Scientist: The target is a Listeria protein containing a bacterial transcription activator effector binding domain. Its sequence is: MKIHEGSFVLTNVLSLKQTVDNEEWSDIAILLRNHVVTEGIYPVGPVVFEREQVEGEPNMGTYTFYVALNEKVELTEESEYEFDDIIAIPNAIYIRYSDLDGEITEAYNLLEQYALENQLQLAQNFFHVGLDVFGEMWFDIYAPIIGNDKDVDTYDQYE

The starting design is an 82-residue minibinder: FSNMSAKELFEALEEMNNEERLKMIKEAIKEYEKDGNLKIFFVLEYLFAMKKDSISEEEIELLAKFIDKYGQEAIEEVKKRQ

Co-folded model of the target and the binder:
Amino acid sequence: MKIHEGSFVLTNVLSLKQTVDNEEWSDIAILLRNHVVTEGIYPVGPVVFEREQVEGEPNMGTYTFYVALNEKVELTEESEYEFDDIIAIPNAIYIRYSDLDGEITEAYNLLEQYALENQLQLAQNFFHVGLDVFGEMWFDIYAPIIGNDKDVDTYDQYE
Amino acid sequence: FSNMSAKELFEALEEMNNEERLKMIKEAIKEYEKDGNLKIFFVLEYLFAMKKDSISEEEIELLAKFIDKYGQEAIEEVKKRQ
Repeated sequence: MKIHEGSFVLTNVLSLKQTVDNEEWSDIAILLRNHVVTEGIYPVGPVVFEREQVEGEPNMGTYTFYVALNEKVELTEESEYEFDDIIAIPNAIYIRYSDLDGEITEAYNLLEQYALENQLQLAQNFFHVGLDVFGEMWFDIYAPIIGNDKDVDTYDQYE
Repeated sequence: FSNMSAKELFEALEEMNNEERLKMIKEAIKEYEKDGNLKIFFVLEYLFAMKKDSISEEEIELLAKFIDKYGQEAIEEVKKRQ
């Protein structure tokens, strides 16, 4: 697994936040993608998600799922979804992970180690971009860069 | 294309320069139109959705037209297979 620098932008983004068992997130992603298909409205691209650990419940996670749509939609006030015209991650490191690469925590550790070695500050939550093509499944895991310690150290290099 | 994995195809497209990638996208579209290979559709869709900042305006326009033309059909076909 290699670390890359990159960015992504999603447009016409429908999102859903749910607290679920960590073994059930893929079912929610599938339901989200199937649920949004209506006359003239369909997803464009993979489901993207973030995950937050639930304090005191190691088997649970609070997931935010994102799906880009072909066009803008209007939500009712009762909707459990949110809509954003654009979601942008302008500066990140990412790693490509598949089931054959072992545990997903190894991917997280490599991202954190790379950040440490390069004096980067990462966001708390990472974006998981999943591609599932009929059993050919892999993730790009994006860790947004929120700071760079090298910029703070430039004052030490006057001489 | 039928002998490449989705990951192999996507990684090849990522590594190409704009001229080479545009040619490959055109060839992939012709292959999709010929036999409806959903692997090709979803790899090109992934490229469009996730790599807009890394590809040329010409590639973005071509992919946008392709997705506009086939996007609903492709999703409906996926639903049938589930």

Where does it sit on the target?

Colleague: It covers strands bearing the target's Phe8, Arg96, Val129, Trp138 and Asp140, the loops around Val44 and Phe134, and a helix carrying Arg33 and Asn34. The binder faces this site with helices 1, 3 and 4. All structures and outcomes here are computed, not measured, and real binding may differ.

Scientist: How does V78M, in binder helix 4, fare?

Colleague: It is expected to enhance affinity, and this mutant becomes the baseline, the design that edits are made on and compared with. Val78 only grazes the target's Phe134, and Met78 has no lasting contact, so the local contacts don't explain the gain. Hydrogen bonds do appear elsewhere, joining binder Asp53, the Ile67 backbone and Gln72 to target Ser7, Tyr42 and the Gly40 backbone, respectively. The binder may be settling a little differently.

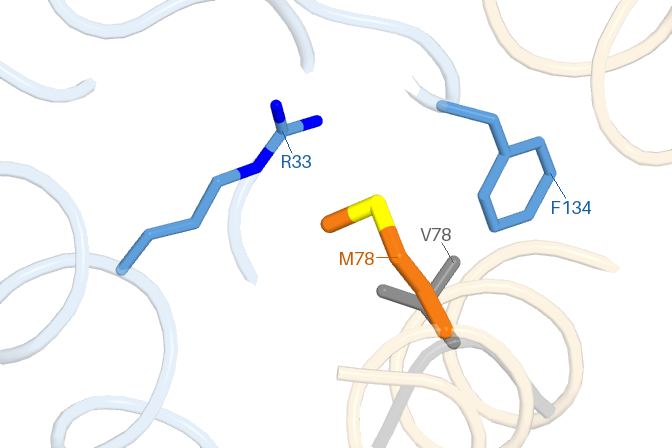
V78M, with the old side chain in gray, the new one in orange, and target Arg33 and Phe134 in blue. The close-ups each come from a single predicted structure, whose polar contacts are dashed; some don't hold up in repeat predictions, and the text doesn't count them.

Scientist: What about F10L, in helix 1?

Colleague: The mutant is superior by the score, so Leu10 joins the baseline. Phe10 lies against the target's Arg96 and Trp138, while leucine keeps only Trp138. Binder Lys51 also gains a hydrogen bond to target Tyr142. Perhaps the smaller side chain covers the tryptophan well enough while leaving the surrounding polar groups more room.

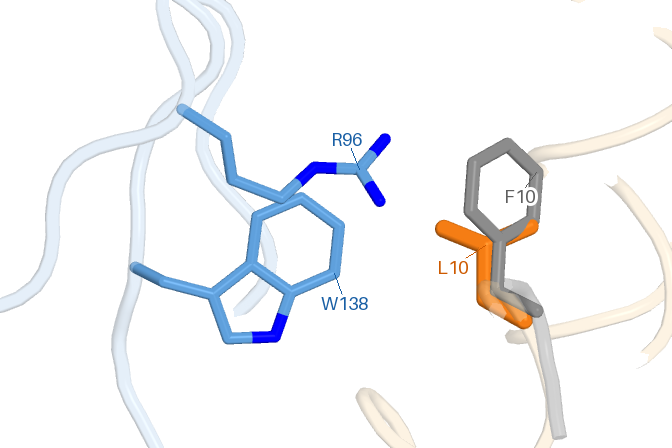
F10L beside target Arg96 and Trp138.

Scientist: And K79P, in helix 4?

Colleague: That is expected to reduce affinity, and lysine stays. In the baseline, Lys79 rests against the target's Asn34, whereas proline makes no consistent contact. Proline also lacks the backbone NH used in helical hydrogen bonding, so it may disturb the end of the helix.

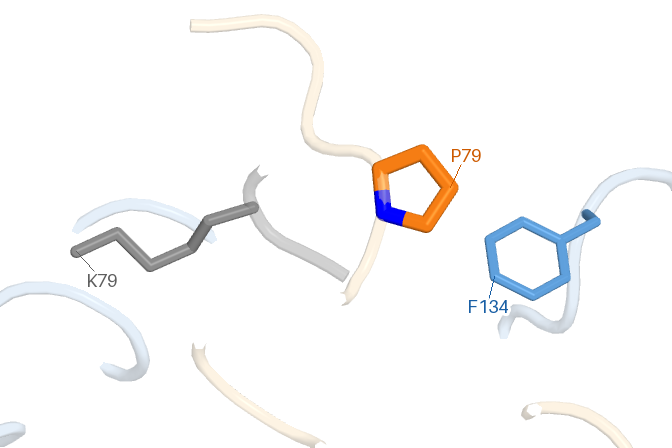
K79P near target Phe134, with the old binder laid onto the new pose.

Scientist: What does E14M do in helix 1?

Colleague: By the score it is far inferior, and it is dropped. Glu14 forms a salt bridge with the target's Arg96, while Met14 finds no stable partner. Methionine has similar reach but no charge, which suggests that pairing with the arginine is what matters here.

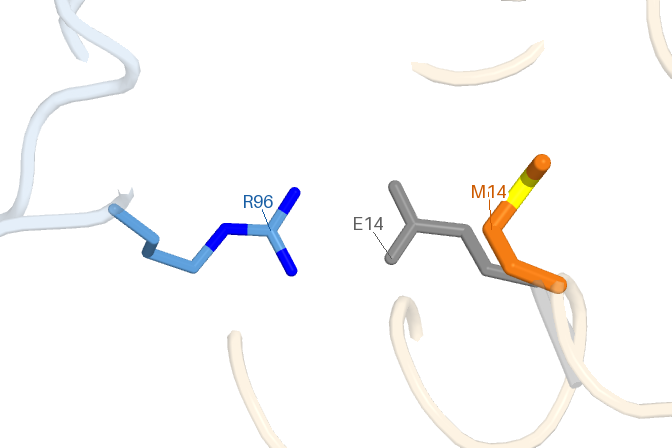
E14M next to target Arg96.

Scientist: How about Y46N, in helix 3?

Colleague: It is expected to reduce affinity greatly, so the baseline keeps tyrosine. Tyr46 nestles among the target's Pro46, Val129, Leu131 and Trp138 and hydrogen bonds to Asp140. Tyrosine suits such a spot, offering a ring to the hydrophobic walls and a hydroxyl to the acid. The mutant cannot be placed reliably, but asparagine is probably too short and polar to serve both roles.

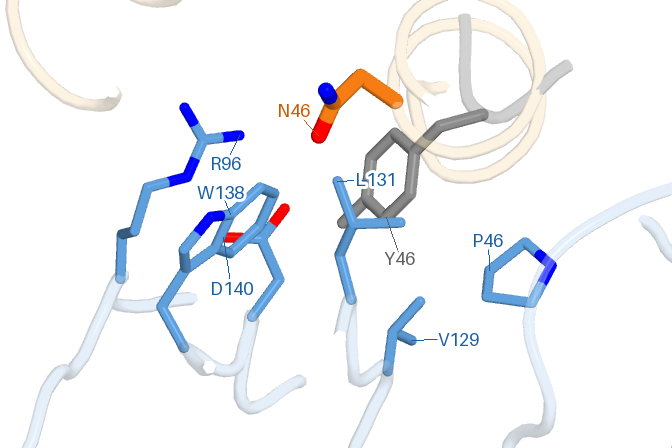
Y46N laid onto the earlier design's pose, among target Pro46, Arg96, Val129, Leu131, Trp138 and Asp140.

Scientist: Back at binder position 10, what happens with L10W?

Colleague: This mutant is inferior by the score, and Leu10 remains. Either side chain contacts the target's Trp138, but the surroundings shift. Binder Lys39 gains a salt bridge with target Glu136, and binder Ala49 and Ile75 meet target Val44 and Tyr42, respectively. Binder Lys51 loses its hydrogen bond to target Tyr94, though it also escapes the like charge of Arg96. Since leucine beats both phenylalanine and tryptophan, a bulky ring seems to fit less well here.

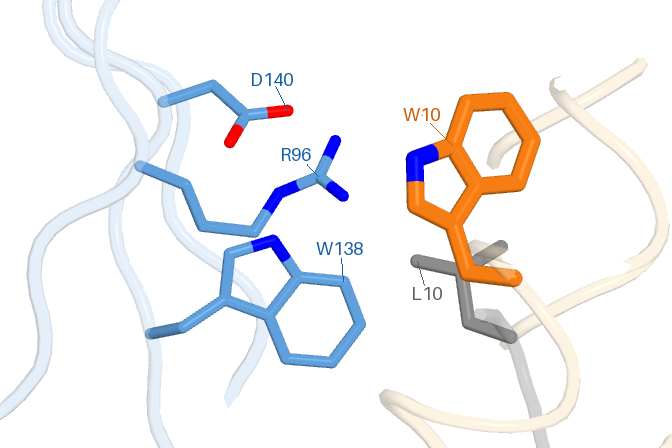
L10W with target Arg96, Trp138 and Asp140.

Scientist: What comes of D53P, in the loop after helix 3?

Colleague: The edit is expected to reduce affinity and is not kept. Asp53 hydrogen bonds to the target's Ser7, while proline merely brushes Ser7 and Val9. Losing that polar link is a plausible cause, although proline's rigid backbone could also reshape the binder loop.

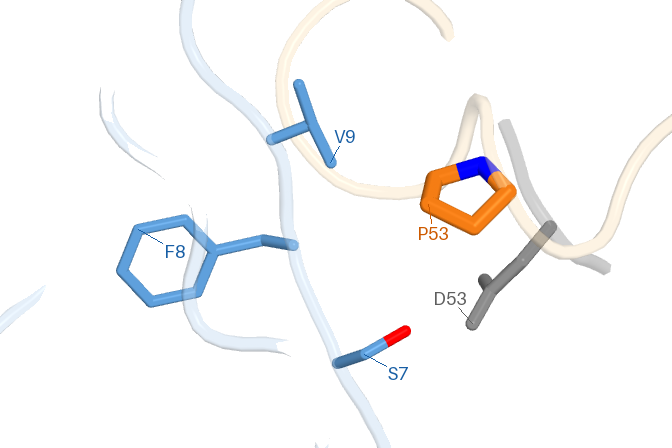
D53P alongside target Ser7, Phe8 and Val9.

Scientist: And M50Y, in helix 3?

Colleague: It comes out far inferior by the score, so methionine stays. Met50 fits against the target's Phe8, Pro46 and Val129. Tyrosine gives up Phe8, adds Leu10, Gly45 and Val48, and hydrogen bonds to the Pro46 backbone. Farther off, binder Asp68 gains a hydrogen bond to target Tyr42, and binder Gln72 shifts its packing from target Tyr42 to Val37. These contacts don't readily explain so large a loss. The rigid ring and its hydroxyl may be costly to accommodate in a hydrophobic patch.

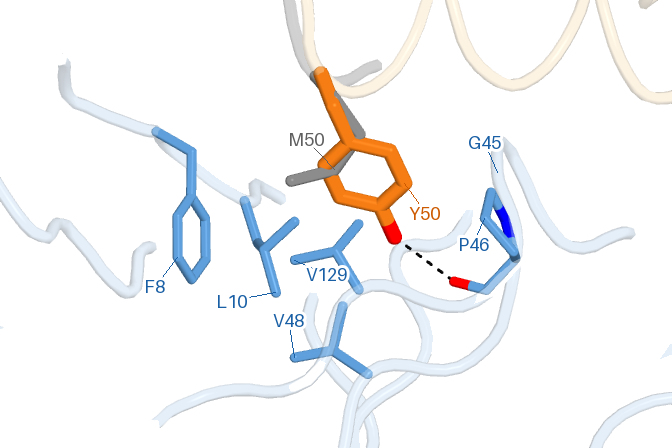
M50Y among target Phe8, Leu10, Gly45, Pro46, Val48 and Val129.

Scientist: Returning to helix 4, how does K79L compare?

Colleague: It is expected to reduce affinity sharply, and it is set aside. Lys79 contacts the target's Asn34, but the leucine mutant has no trustworthy pose from which to read contacts. Leucine is comfortable in helices, so helix disruption alone is unlikely to explain both this result and the proline one. The position seems to prefer lysine's long side chain and charged tip.

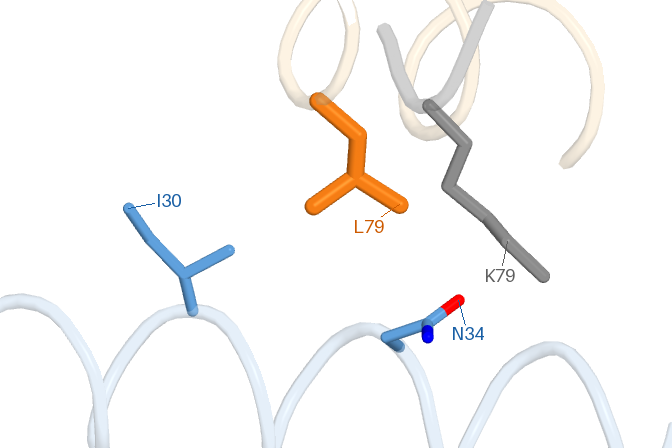
K79L near target Ile30 and Asn34.

Scientist: What is the effect of F42G, in helix 3?

Colleague: The mutant is far inferior by the score, leaving the baseline as it is. Phe42 leans on the target's Arg33, and with glycine the binder's placement becomes uncertain. Glycine removes the whole side chain and tends to loosen helices, so lost packing, a less stable helix or both could be responsible.

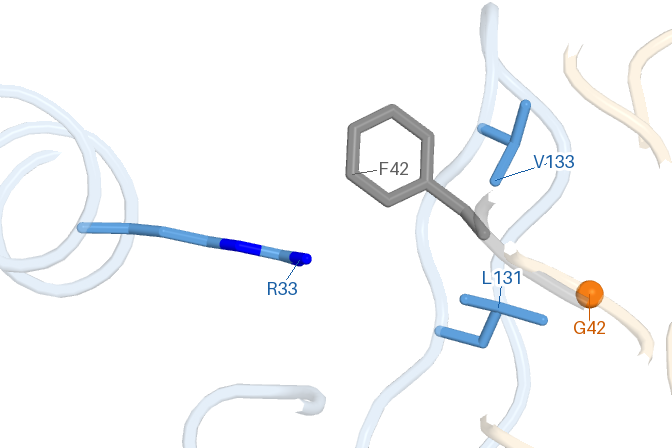
F42G laid onto the earlier design's pose, with target Arg33, Leu131 and Val133.

Scientist: What about I75H, in helix 4?

Colleague: That edit is expected to enhance affinity, and it enters the baseline. Ile75 touches the target's Val37 and Pro43. Histidine keeps both, adds Tyr42 and hydrogen bonds to the Pro43 backbone. Elsewhere, binder Lys39, Phe42 and Met50 pick up packing with target Phe134, Val133 and Tyr142, respectively. A compact ring that can also donate a hydrogen bond appears to suit this target loop, which offers both nonpolar surface and accessible backbone.

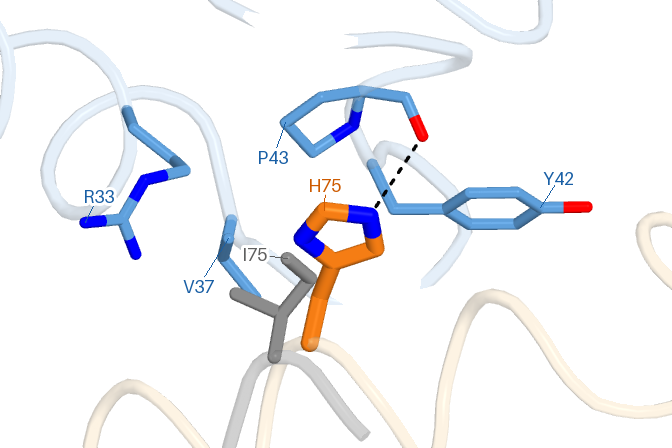
I75H with target Arg33, Val37, Tyr42 and Pro43.

Scientist: And Q72Y, a turn earlier in that helix?

Colleague: Predicted affinity is about the same, so glutamine stays. Gln72 rests on the target's Tyr42 and hydrogen bonds to the backbone of Thr38 and Gly40. Tyrosine spreads over Val37, Thr38, Gly40 and Tyr42 and bonds to the Glu39 backbone instead. The backbone of binder Ile67 also gains a hydrogen bond to target Tyr42. The gains and losses may simply cancel.

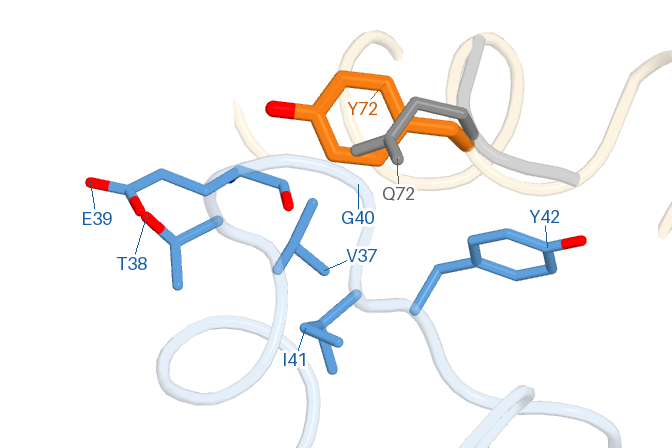
Q72Y beside the target stretch from Val37 to Tyr42.

Scientist: How does M50L do in helix 3?

Colleague: It is roughly level with the baseline by the score and is not adopted. Met50 now contacts the target's Phe8, Pro46, Val129 and Tyr142, and leucine keeps all but Tyr142. Another aliphatic side chain of similar size apparently fills this patch adequately.

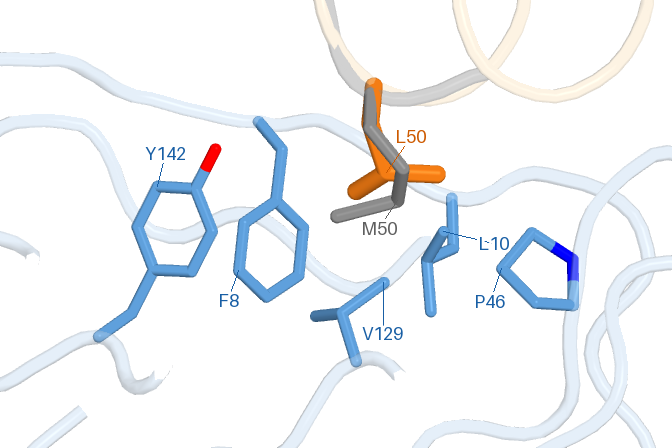
M50L among target Phe8, Leu10, Pro46, Val129 and Tyr142.

Scientist: What happens with K7R, in helix 1?

Colleague: Affinity is expected to stay much as it is, and Lys7 is retained. Both residues lie along the target's Arg96 and Trp138, although the backbone hydrogen bond from Lys7 to target Glu136 is absent with arginine. The shared packing, which either long side chain can supply, may matter more than that bond.

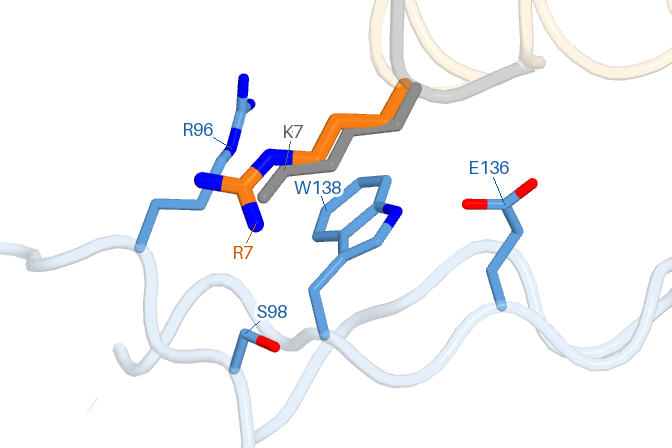
K7R with target Arg96, Ser98, Glu136 and Trp138.

Scientist: What does M50Y give now that the baseline carries His75?

Colleague: It is inferior by the score, though by less than before, and Met50 stays. Tyrosine keeps the target's Phe8 this time, along with Pro46 and Val129. It again adds Leu10, Gly45, Val48 and the bond to the Pro46 backbone, but lacks methionine's contact with Tyr142. Binder Asp53 loses its hydrogen bond to the target's Ser7 backbone, while binder Glu14 is no longer close to the like charge of target Asp140. A loss in both backgrounds suggests that tyrosine fits poorly despite touching more.

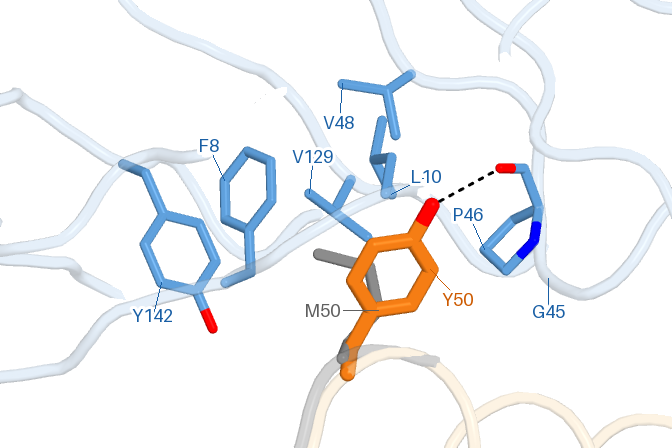
M50Y with target Phe8, Leu10, Gly45, Pro46, Val48, Val129 and Tyr142.

Scientist: And H75F, in helix 4?

Colleague: Phenylalanine is expected to reduce affinity, so histidine remains. The new ring still meets the target's Tyr42 and Pro43, but trades Val37 for Asn34 and Val36 and cannot hydrogen bond to the Pro43 backbone. Binder Ala6 and Lys39 gain contact with target Val133, and binder Glu45 forms a salt bridge with target Arg33. Meanwhile, binder Phe42 and Met50 lose target Val133 and Tyr142, respectively. Histidine outperforms both isoleucine and phenylalanine, which points to its hydrogen bond as a likely advantage.

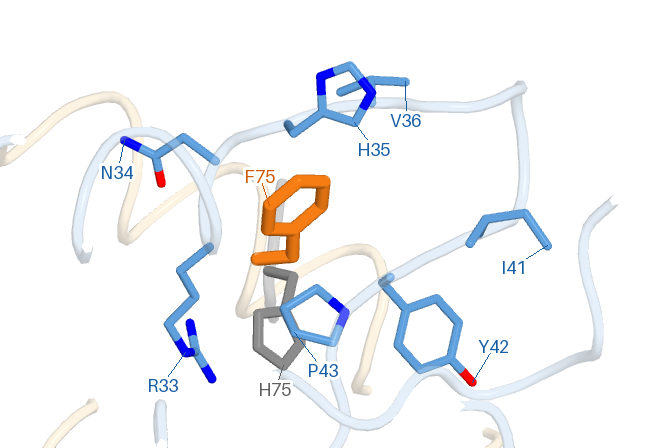
H75F near target Asn34, Val36, Tyr42 and Pro43.

Scientist: How does Q72P fare in the same helix?

Colleague: The score is essentially unchanged, and the baseline keeps Gln72. Proline still touches the target's Tyr42 but loses glutamine's bonds to the Thr38 and Gly40 backbone, and binder Phe42 loses contact with target Val133. Those interactions apparently contribute little on balance. The contacts don't reveal why proline is tolerated in this helix.

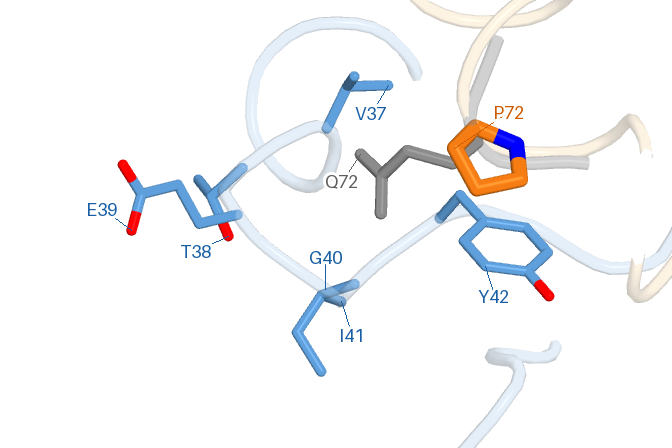
Q72P beside target residues Val37 through Tyr42.

Scientist: Which design is best overall?

Colleague: The one carrying V78M, F10L and I75H. It is far superior to the start by the score, and its interface is predicted with confidence. Its sequence is: FSNMSAKELLEALEEMNNEERLKMIKEAIKEYEKDGNLKIFFVLEYLFAMKKDSISEEEIELLAKFIDKYGQEAHEEMKKRQ

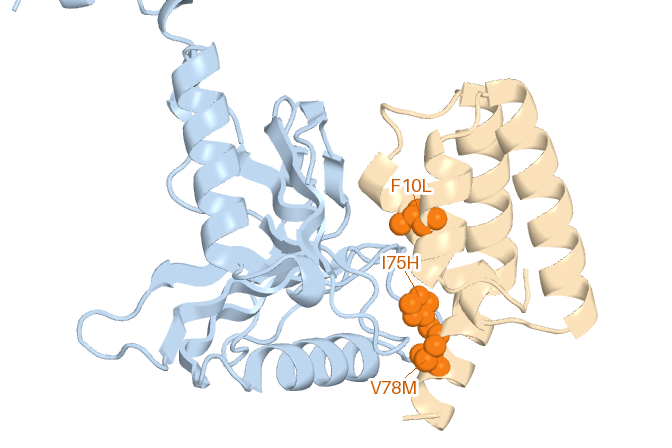
The whole final complex, with the target in pale blue, the binder in pale orange and the side chains changed by F10L, I75H and V78M as orange spheres.

Scientist: So what does this target want from a binder?

Colleague: The predictions favor an interface built around helix 3. Binder Tyr46 supplies a ring for the hydrophobic surface near target Trp138 and a hydroxyl for Asp140. Binder Phe42 supplies packing, and position 50 does best with methionine or leucine against target Phe8, Pro46 and Val129.

In helix 1, they favor an acidic Glu14 opposite target Arg96 and a modest hydrophobe, Leu10, on target Trp138. In helix 4, they favor His75 bonding to the target's Pro43 backbone, Lys79 by target Asn34, and Met78, which in the final complex lies against target Val133 and Phe134. Binder Asp53 adds a polar link to target Ser7. Binder position 72 is tolerant, and position 7 accepts lysine or arginine.

They argue against bulky rings at binder position 10, tyrosine at 50, purely nonpolar residues at 75, proline at 53, and proline or leucine at 79. Removing the charge at 14 or the ring at 42 or 46 is also expected to reduce affinity greatly.